Substitutions in a minibinder against a Sel1 repeat family protein

The target is a Sel1 repeat family protein from Pseudomonadota.

Target sequence: MLTSVENQLPLPTAESTGDELFKMGLLYSTGQGGAPLDYVSAHMMFNLAAMRGSVEAKVYRKELSQEMASDEVAEAQRQAREWLAHG

Starting binder sequence: MSEREREREREREILRKILPLREKLVRALKVEKDPEKARRIAEEMAGYVEELDGELREDLRERVRKALEGDMRDEKAVSALLWFLRVIAHELAQ

Structure prediction before any mutation:
Amino acid sequence: MLTSVENQLPLPTAESTGDELFKMGLLYSTGQGGAPLDYVSAHMMFNLAAMRGSVEAKVYRKELSQEMASDEVAEAQRQAREWLAHG
Amino acid sequence: MSEREREREREREILRKILPLREKLVRALKVEKDPEKARRIAEEMAGYVEELDGELREDLRERVRKALEGDMRDEKAVSALLWFLRVIAHELAQ
């Protein structure tokens, strides 16, 4: 349940699964669970989740990008690439 | 059986009244371009939101209130409300 993580912001790790990354993306996309409302971070998380096998993350990434400026989408993609390159 | 399960059931019933209003909002704003109609829909939604409880009520109440403060013309507030409702709809479908 997303509501049980109210006192710490969940952060991705090298061991985060696609499903865990997807759930983090949901938190940032809504501002729930102590996460700031941040579409760029959410899109980045959905990108990483999709790369790690989350089918739902592909759908959410596409839908969220329709609520984002193109510069925001580009920034989210850049952040995902940097995260993958450095861990 | 548990009291938690009964609370979740009531929550789902209320959400089934709120979520169709999302589609009406999208149509009023994106197709009809009628923010005055969207405001009336959001006011109806606000009524159902008060039947909810806990963090979900507070989260939805705040988002509906911010959207209404801008008379449904504040694109960021409206987007945040519509997106939040989309996520809730997904969670309800499991």

All structures and binding outcomes described here are computational estimates, and none has been measured.

The first mutant changes W to N at binder position 83, in helix 4, and is predicted to weaken binding. W83 lies against the target's S29, F46, Y60, E63 and L64 and forms a hydrogen bond with S29. With asparagine, the binder cannot be placed reliably on the target. A small polar amide probably cannot replace the broad surface of the indole ring. The starting design remains the running best.

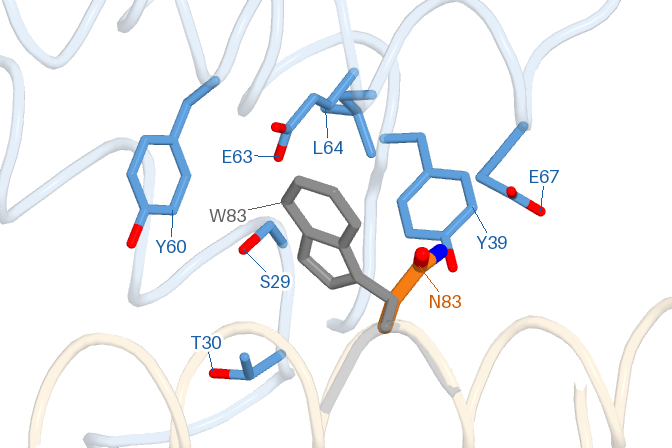
W to N at position 83 is overlaid on the earlier pose, with the old side chain gray, the new one orange and target residues, including S29, Y60, E63 and L64, blue. Only one of the repeated predictions is pictured each time, with dashes for its possible hydrogen bonds; only those that persist from model to model count as bonds in the text.

Changing R to E at position 86, also in helix 4, comes out behind in the prediction. The binder's R86 forms a salt bridge with the target's E63. The mutant has no dependable bound structure, but a likely explanation is that glutamate turns an attraction into repulsion between two negative charges. R86 stays.

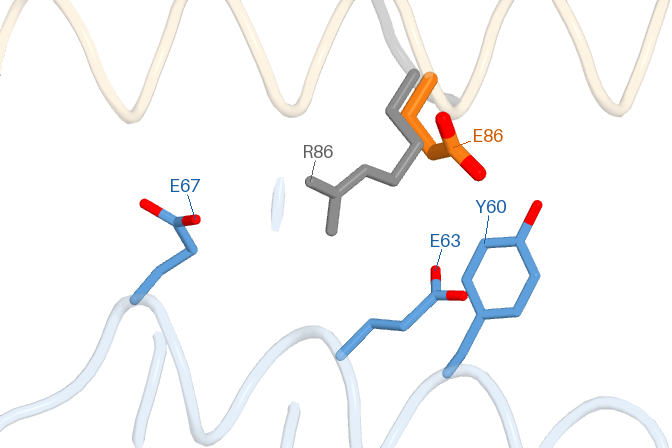
R to E at position 86 is shown with target residues Y60, E63 and E67.

With R to H at position 86, predicted binding is about unchanged. Histidine trades the salt bridge for a hydrogen bond to the same target residue, E63. In this design, then, a polar partner for E63 seems to serve about as well as a full positive charge. The substitution is not carried forward.

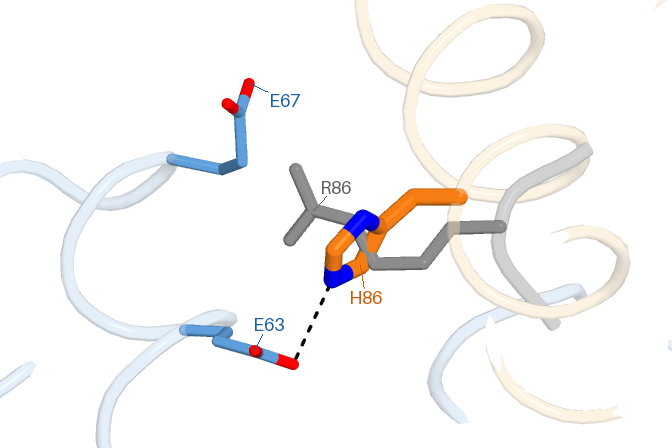
R to H at position 86 is shown beside the target's E63 and E67.

Substituting A to K at position 80, in helix 4, gives a large predicted gain. Alanine only grazes the target's Y39, and lysine does the same, so the contacts do not explain the result. The target carries a net negative charge, which might favor an added lysine at a distance, but that is conjecture. This mutant becomes the running best.

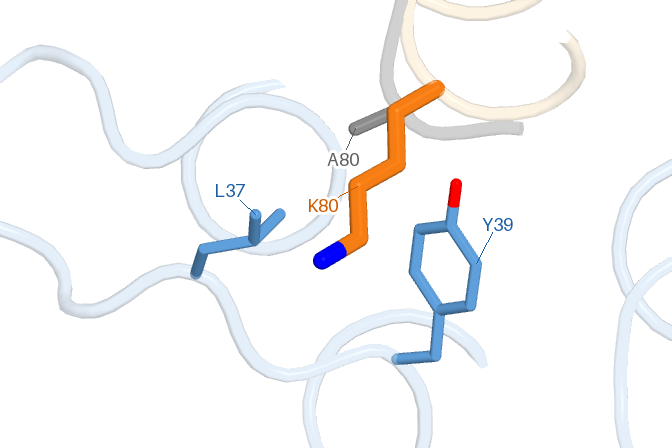
A to K at position 80 is shown near the target's L37 and Y39.

The next mutant, F to Y at position 84 in helix 4, is far inferior by the score. Both rings rest against the target's T30 and Q32, and the added hydroxyl finds no hydrogen bond on the target. Taking a hydroxyl out of water without giving it a partner can be costly, although the unchanged contacts leave the cause uncertain. The running best keeps F84.

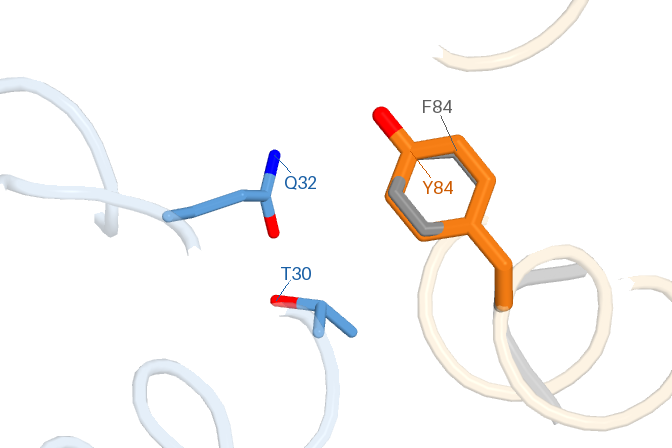
F to Y at position 84 is shown with the target's T30 and Q32.

Changing H to R at position 90, further along helix 4, is predicted to strengthen binding. Histidine contacts the target's F22 and Y60 and hydrogen bonds to its E56. Arginine keeps both aromatic neighbors, reaches the target's L26 as well, and makes a salt bridge with E56. It appears to suit this patch because its long stem can lie on nonpolar residues while its charged tip meets the acid. The binder's R86 loses some packing against the target's E63 but retains their salt bridge. R90 joins K80 in the running best.

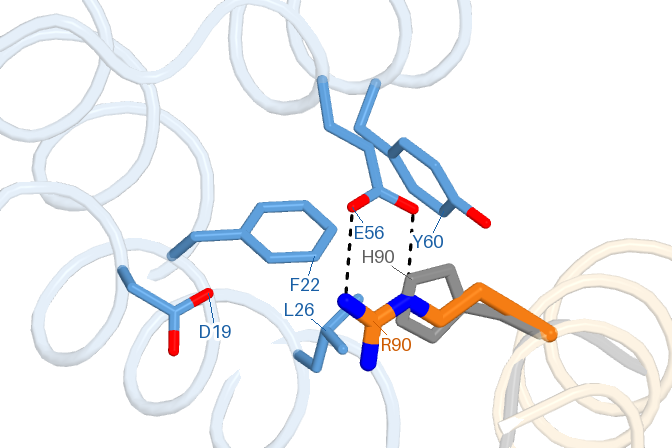
H to R at position 90 is shown among target residues including F22, L26, E56 and Y60.

A mutant combining R to E at position 61, R to F at position 86 and I to T at position 88 is a predicted loss. Binder positions 61, in helix 3, and 88, in helix 4, have no consistent contact with the target before or after. In the running best, R86 lies against the target's Y60 and hydrogen bonds to it, besides pairing with E63. Phenylalanine touches both residues but makes neither polar interaction.

Elsewhere, the binder's R22 gains a salt bridge to the target's E63, and its Q94 a hydrogen bond to the target's E56. Meanwhile binder residues F84, V87 and R90 lose their packing against target residues Q32, T30 and F22, respectively. Removing R86 is a plausible cause of the loss, but the three substitutions cannot be separated here, and none is kept.

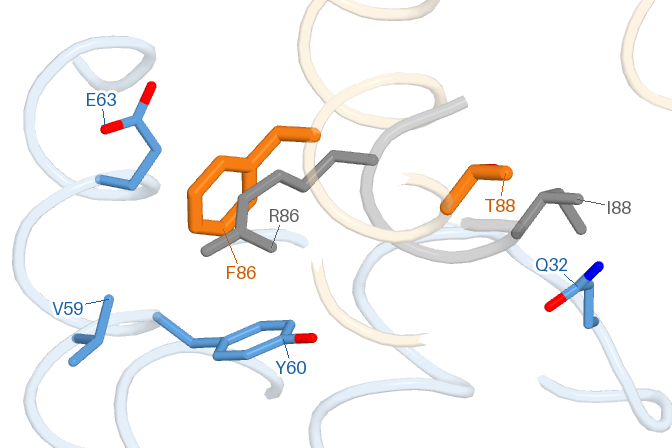
R to F at position 86 and I to T at position 88 are shown with the target's Q32, V59, Y60 and E63.

Together, F to Y at position 84, I to V at position 88 and E to D at position 91, all in helix 4, come out ahead in the prediction. Y84 keeps the ring's contacts with the target's T30 and Q32 and now hydrogen bonds to Q32. The binder's E55, in helix 3, also gains a hydrogen bond to the backbone of the target's G33. Neither the old nor the new residues at 88 and 91 engage the target consistently.

Tyrosine alone at 84 is a large predicted loss in the earlier design, so context seems to matter. The shorter side chains at 88 and 91, or the R90 acquired since, may let the hydroxyl reach a partner. No single substitution can take the credit, and all three enter the running best.

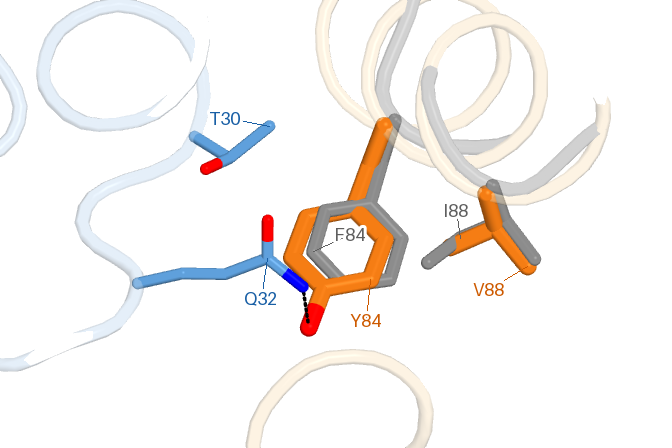
F to Y at position 84 and I to V at position 88 are shown with the target's T30 and Q32.

The combination of E to T at position 55, R to K at position 63 and K to Q at position 80 is expected to hurt binding. The shorter threonine loses both the packing of E55 against the target's Q32 and its hydrogen bond to the G33 backbone in the same loop. In binder helix 3, R63 hydrogen bonds to the backbone of the target's T30, whereas lysine only brushes T30 and L37. Q80 gains packing against the target's L37 but gives up a positive charge. The lost backbone bonds may outweigh that new contact, though the share of each substitution is unknown. The running best is unchanged.

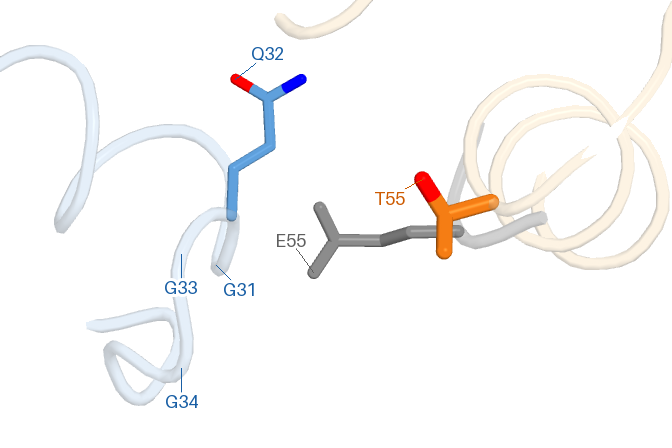
E to T at position 55 is shown beside the target's G31, Q32, G33 and G34.

A mutant with E to D at position 55, R to K at position 86 and V to Q at position 87 falls far behind in the prediction. It yields no trustworthy bound arrangement, so only the old contacts offer clues. Aspartate and lysine preserve charge but shorten the reach toward the target's G33 and E63, respectively. V87, in binder helix 4, sits against the target's L26 and T30, where a longer, polar glutamine may fit poorly. All three are dropped.

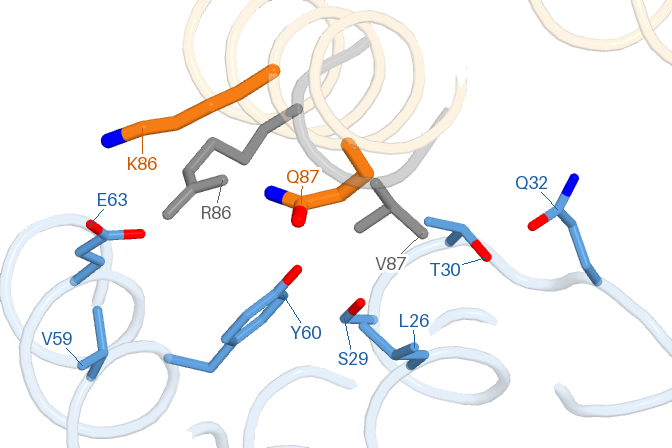
V to Q at position 87 and R to K at position 86 are shown with target residues including L26, T30, Y60 and E63.

Making E to V at position 55, R to H at position 86 and V to I at position 87 brings a large predicted loss. Again the binder's placement is uncertain. A valine side chain cannot hydrogen bond to the target's G33, and isoleucine adds bulk next to the target's L26 and T30. Histidine at 86 is tolerated in the starting design, which casts suspicion on the other two substitutions, although that tolerance may not carry over. The running best stands.

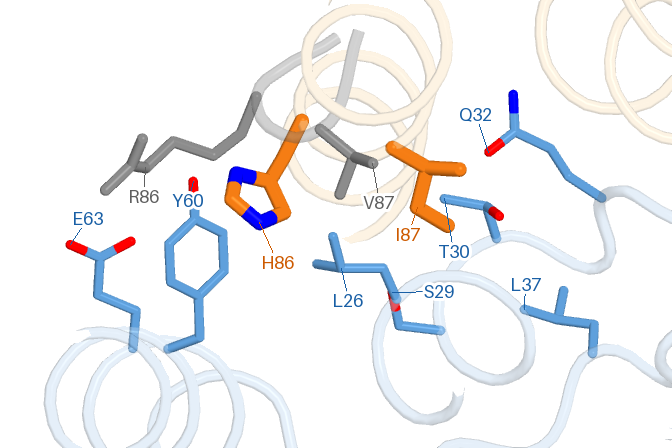
R to H at position 86 and V to I at position 87 are overlaid on the earlier pose, near target residues including L26, T30, Y60 and E63.

The set K to L at position 80, R to E at position 86 and R to L at position 90 is predicted to weaken binding greatly. No reliable complex emerges. Helix 4 loses three positive charges, including the partners of the target's E63 and E56, and gains a negative one. A poor charge match with this acidic surface is a reasonable reading of the combined effect. The set is discarded.

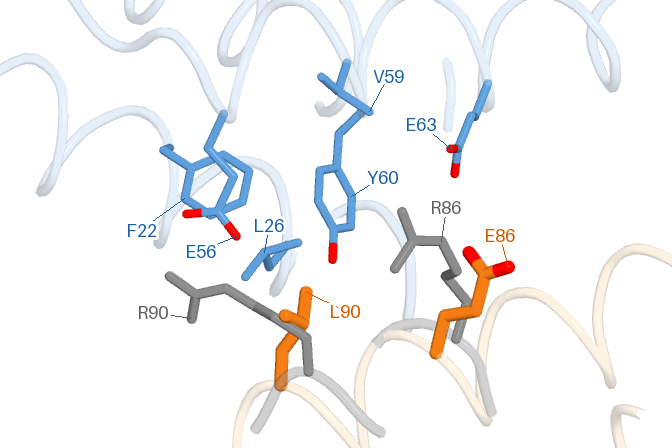
R to L at position 90 and R to E at position 86 are overlaid on the earlier pose, near target residues including F22, E56, Y60 and E63.

On its own, R to I at position 86 is far inferior by the score. Isoleucine still touches the target's Y60 but offers neither the hydrogen bond to it nor the salt bridge to E63. The effects spread: the binder's E55 loses its bond to the target's G33, and its Y84 loses both packing and hydrogen bonding with the target's Q32. New packing of binder K80 against target L37, and of binder R90 against target E56, does not make up the difference. The polar bonds of R86 may help position the whole binder, and the arginine is retained.

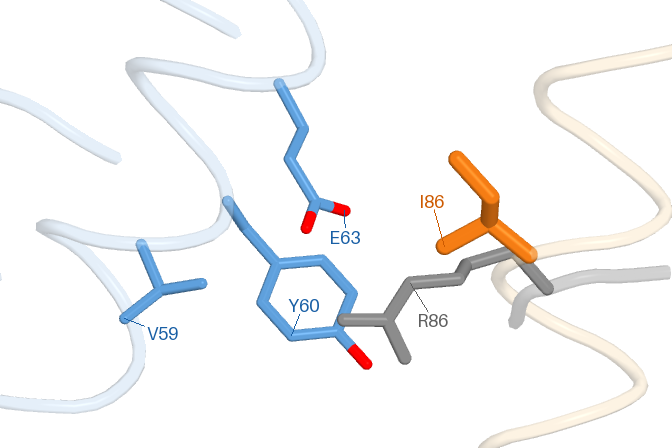
R to I at position 86 is shown with the target's V59, Y60 and E63.

The substitution R to E at position 86, now made in the current running best, is expected to hurt binding severely. Arginine's interactions with the target's Y60 and E63 give way to a model with no dependable docking. As in the starting design, an acid facing E63 is the likely problem, and it is not adopted.

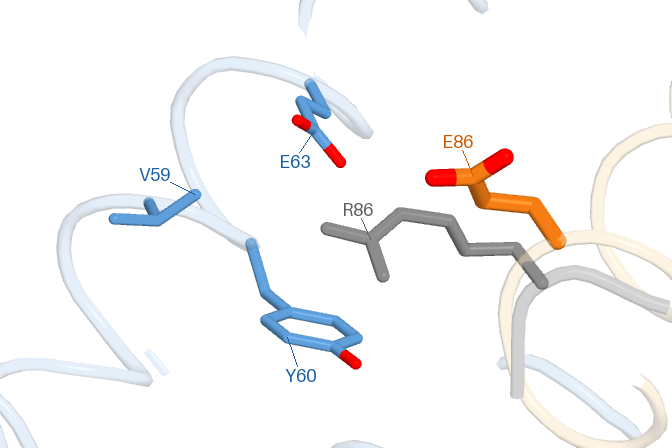
R to E at position 86 is shown beside the target's V59, Y60 and E63.

Reverting R to H at position 90 comes out behind in the prediction. Histidine keeps contact with the target's F22 and Y60, but no longer reaches L26 and makes a hydrogen bond to E56 in place of the salt bridge. This mirrors the forward substitution and supports the inference that length and charge are useful here. R90 stays.

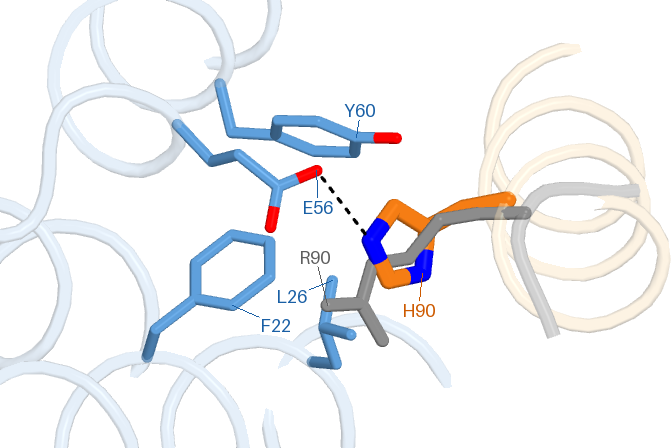
R to H at position 90 is shown with the target's F22, L26, E56 and Y60.

Combining R to K at position 63, Y to M at position 84 and R to Y at position 90 produces a large predicted loss. This time K63 preserves the hydrogen bond to the target's T30 backbone. M84 still lies against the target's T30 and Q32, and Y90 against its F22, L26 and Y60. What disappears is the hydrogen bond to Q32 and the salt bridge to E56. Packing alone therefore seems insufficient, although no one substitution can be blamed. None is carried forward.

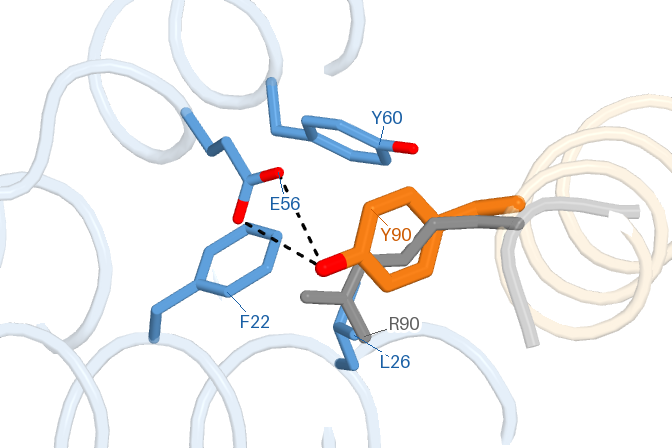
R to Y at position 90 is shown among the target's F22, L26, E56 and Y60.

Changing V to L at position 87 is predicted to weaken binding sharply. Valine fits against the target's L26 and T30, while the leucine mutant cannot be docked with confidence. Both side chains are hydrophobic, so the extra size or different branching of leucine is the probable cause. That agrees with the combined mutants carrying glutamine or isoleucine here. V87 is kept.

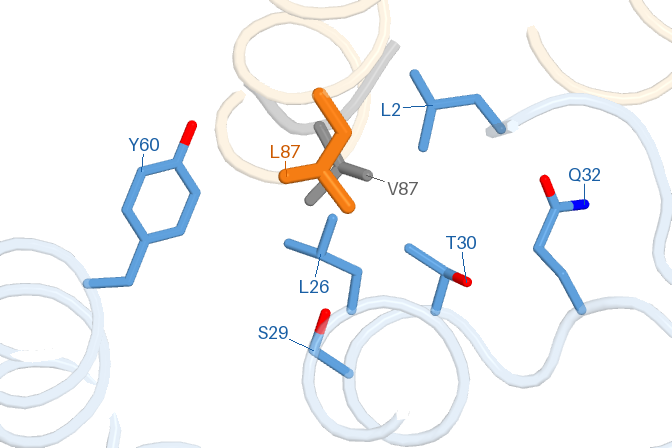
V to L at position 87 is shown with target residues including L26, S29, T30 and Y60.

The best design overall carries A to K at position 80, F to Y at position 84, I to V at position 88, H to R at position 90 and E to D at position 91. It is far superior to the starting design by the score, and its interface is predicted with confidence.

Final binder sequence: MSEREREREREREILRKILPLREKLVRALKVEKDPEKARRIAEEMAGYVEELDGELREDLRERVRKALEGDMRDEKAVSKLLWYLRVVARDLAQ

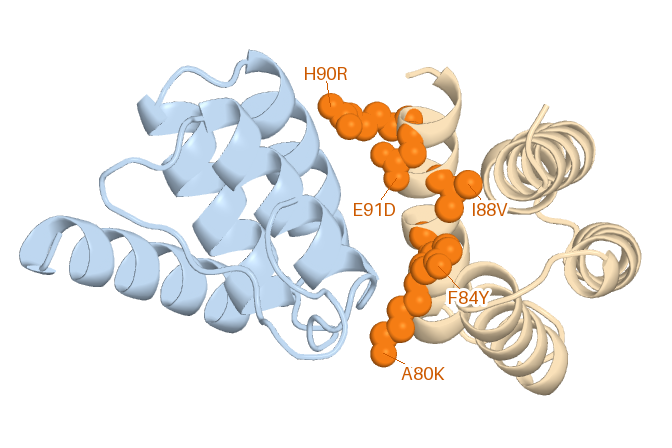
The whole final complex is shown with the target pale blue, the binder pale orange and the side chains that differ from the start as orange spheres.

The predictions favor a binder whose helix 4 combines close packing with polar partners for the target's glutamates. At its center they favor a large aromatic W83 against the target's S29, F46, Y60, E63 and L64, and a compact, nonpolar V87 against the target's L26 and T30. Arginines suit positions 86 and 90, where they pair with the target's E63 and E56, respectively, and both lie against its Y60. Histidine matches arginine at 86 in the starting design but trails it at 90. Lysine is strongly favored over alanine at 80, for reasons the contacts do not reveal. Position 84 presents an aromatic ring to the target's T30 and Q32, with tyrosine favored only in the combination where it hydrogen bonds to Q32.

Around this core, the preferred design has hydrogen bonds from binder E55 and R63 to the target's backbone at G33 and T30, and from binder S79, which is never varied, to the target's E67. The predictions argue against a small polar residue at 83, an acidic or purely hydrophobic one at 86, side chains larger than valine at 87, and substitutions that keep the packing while giving up its hydrogen bonds and salt bridges.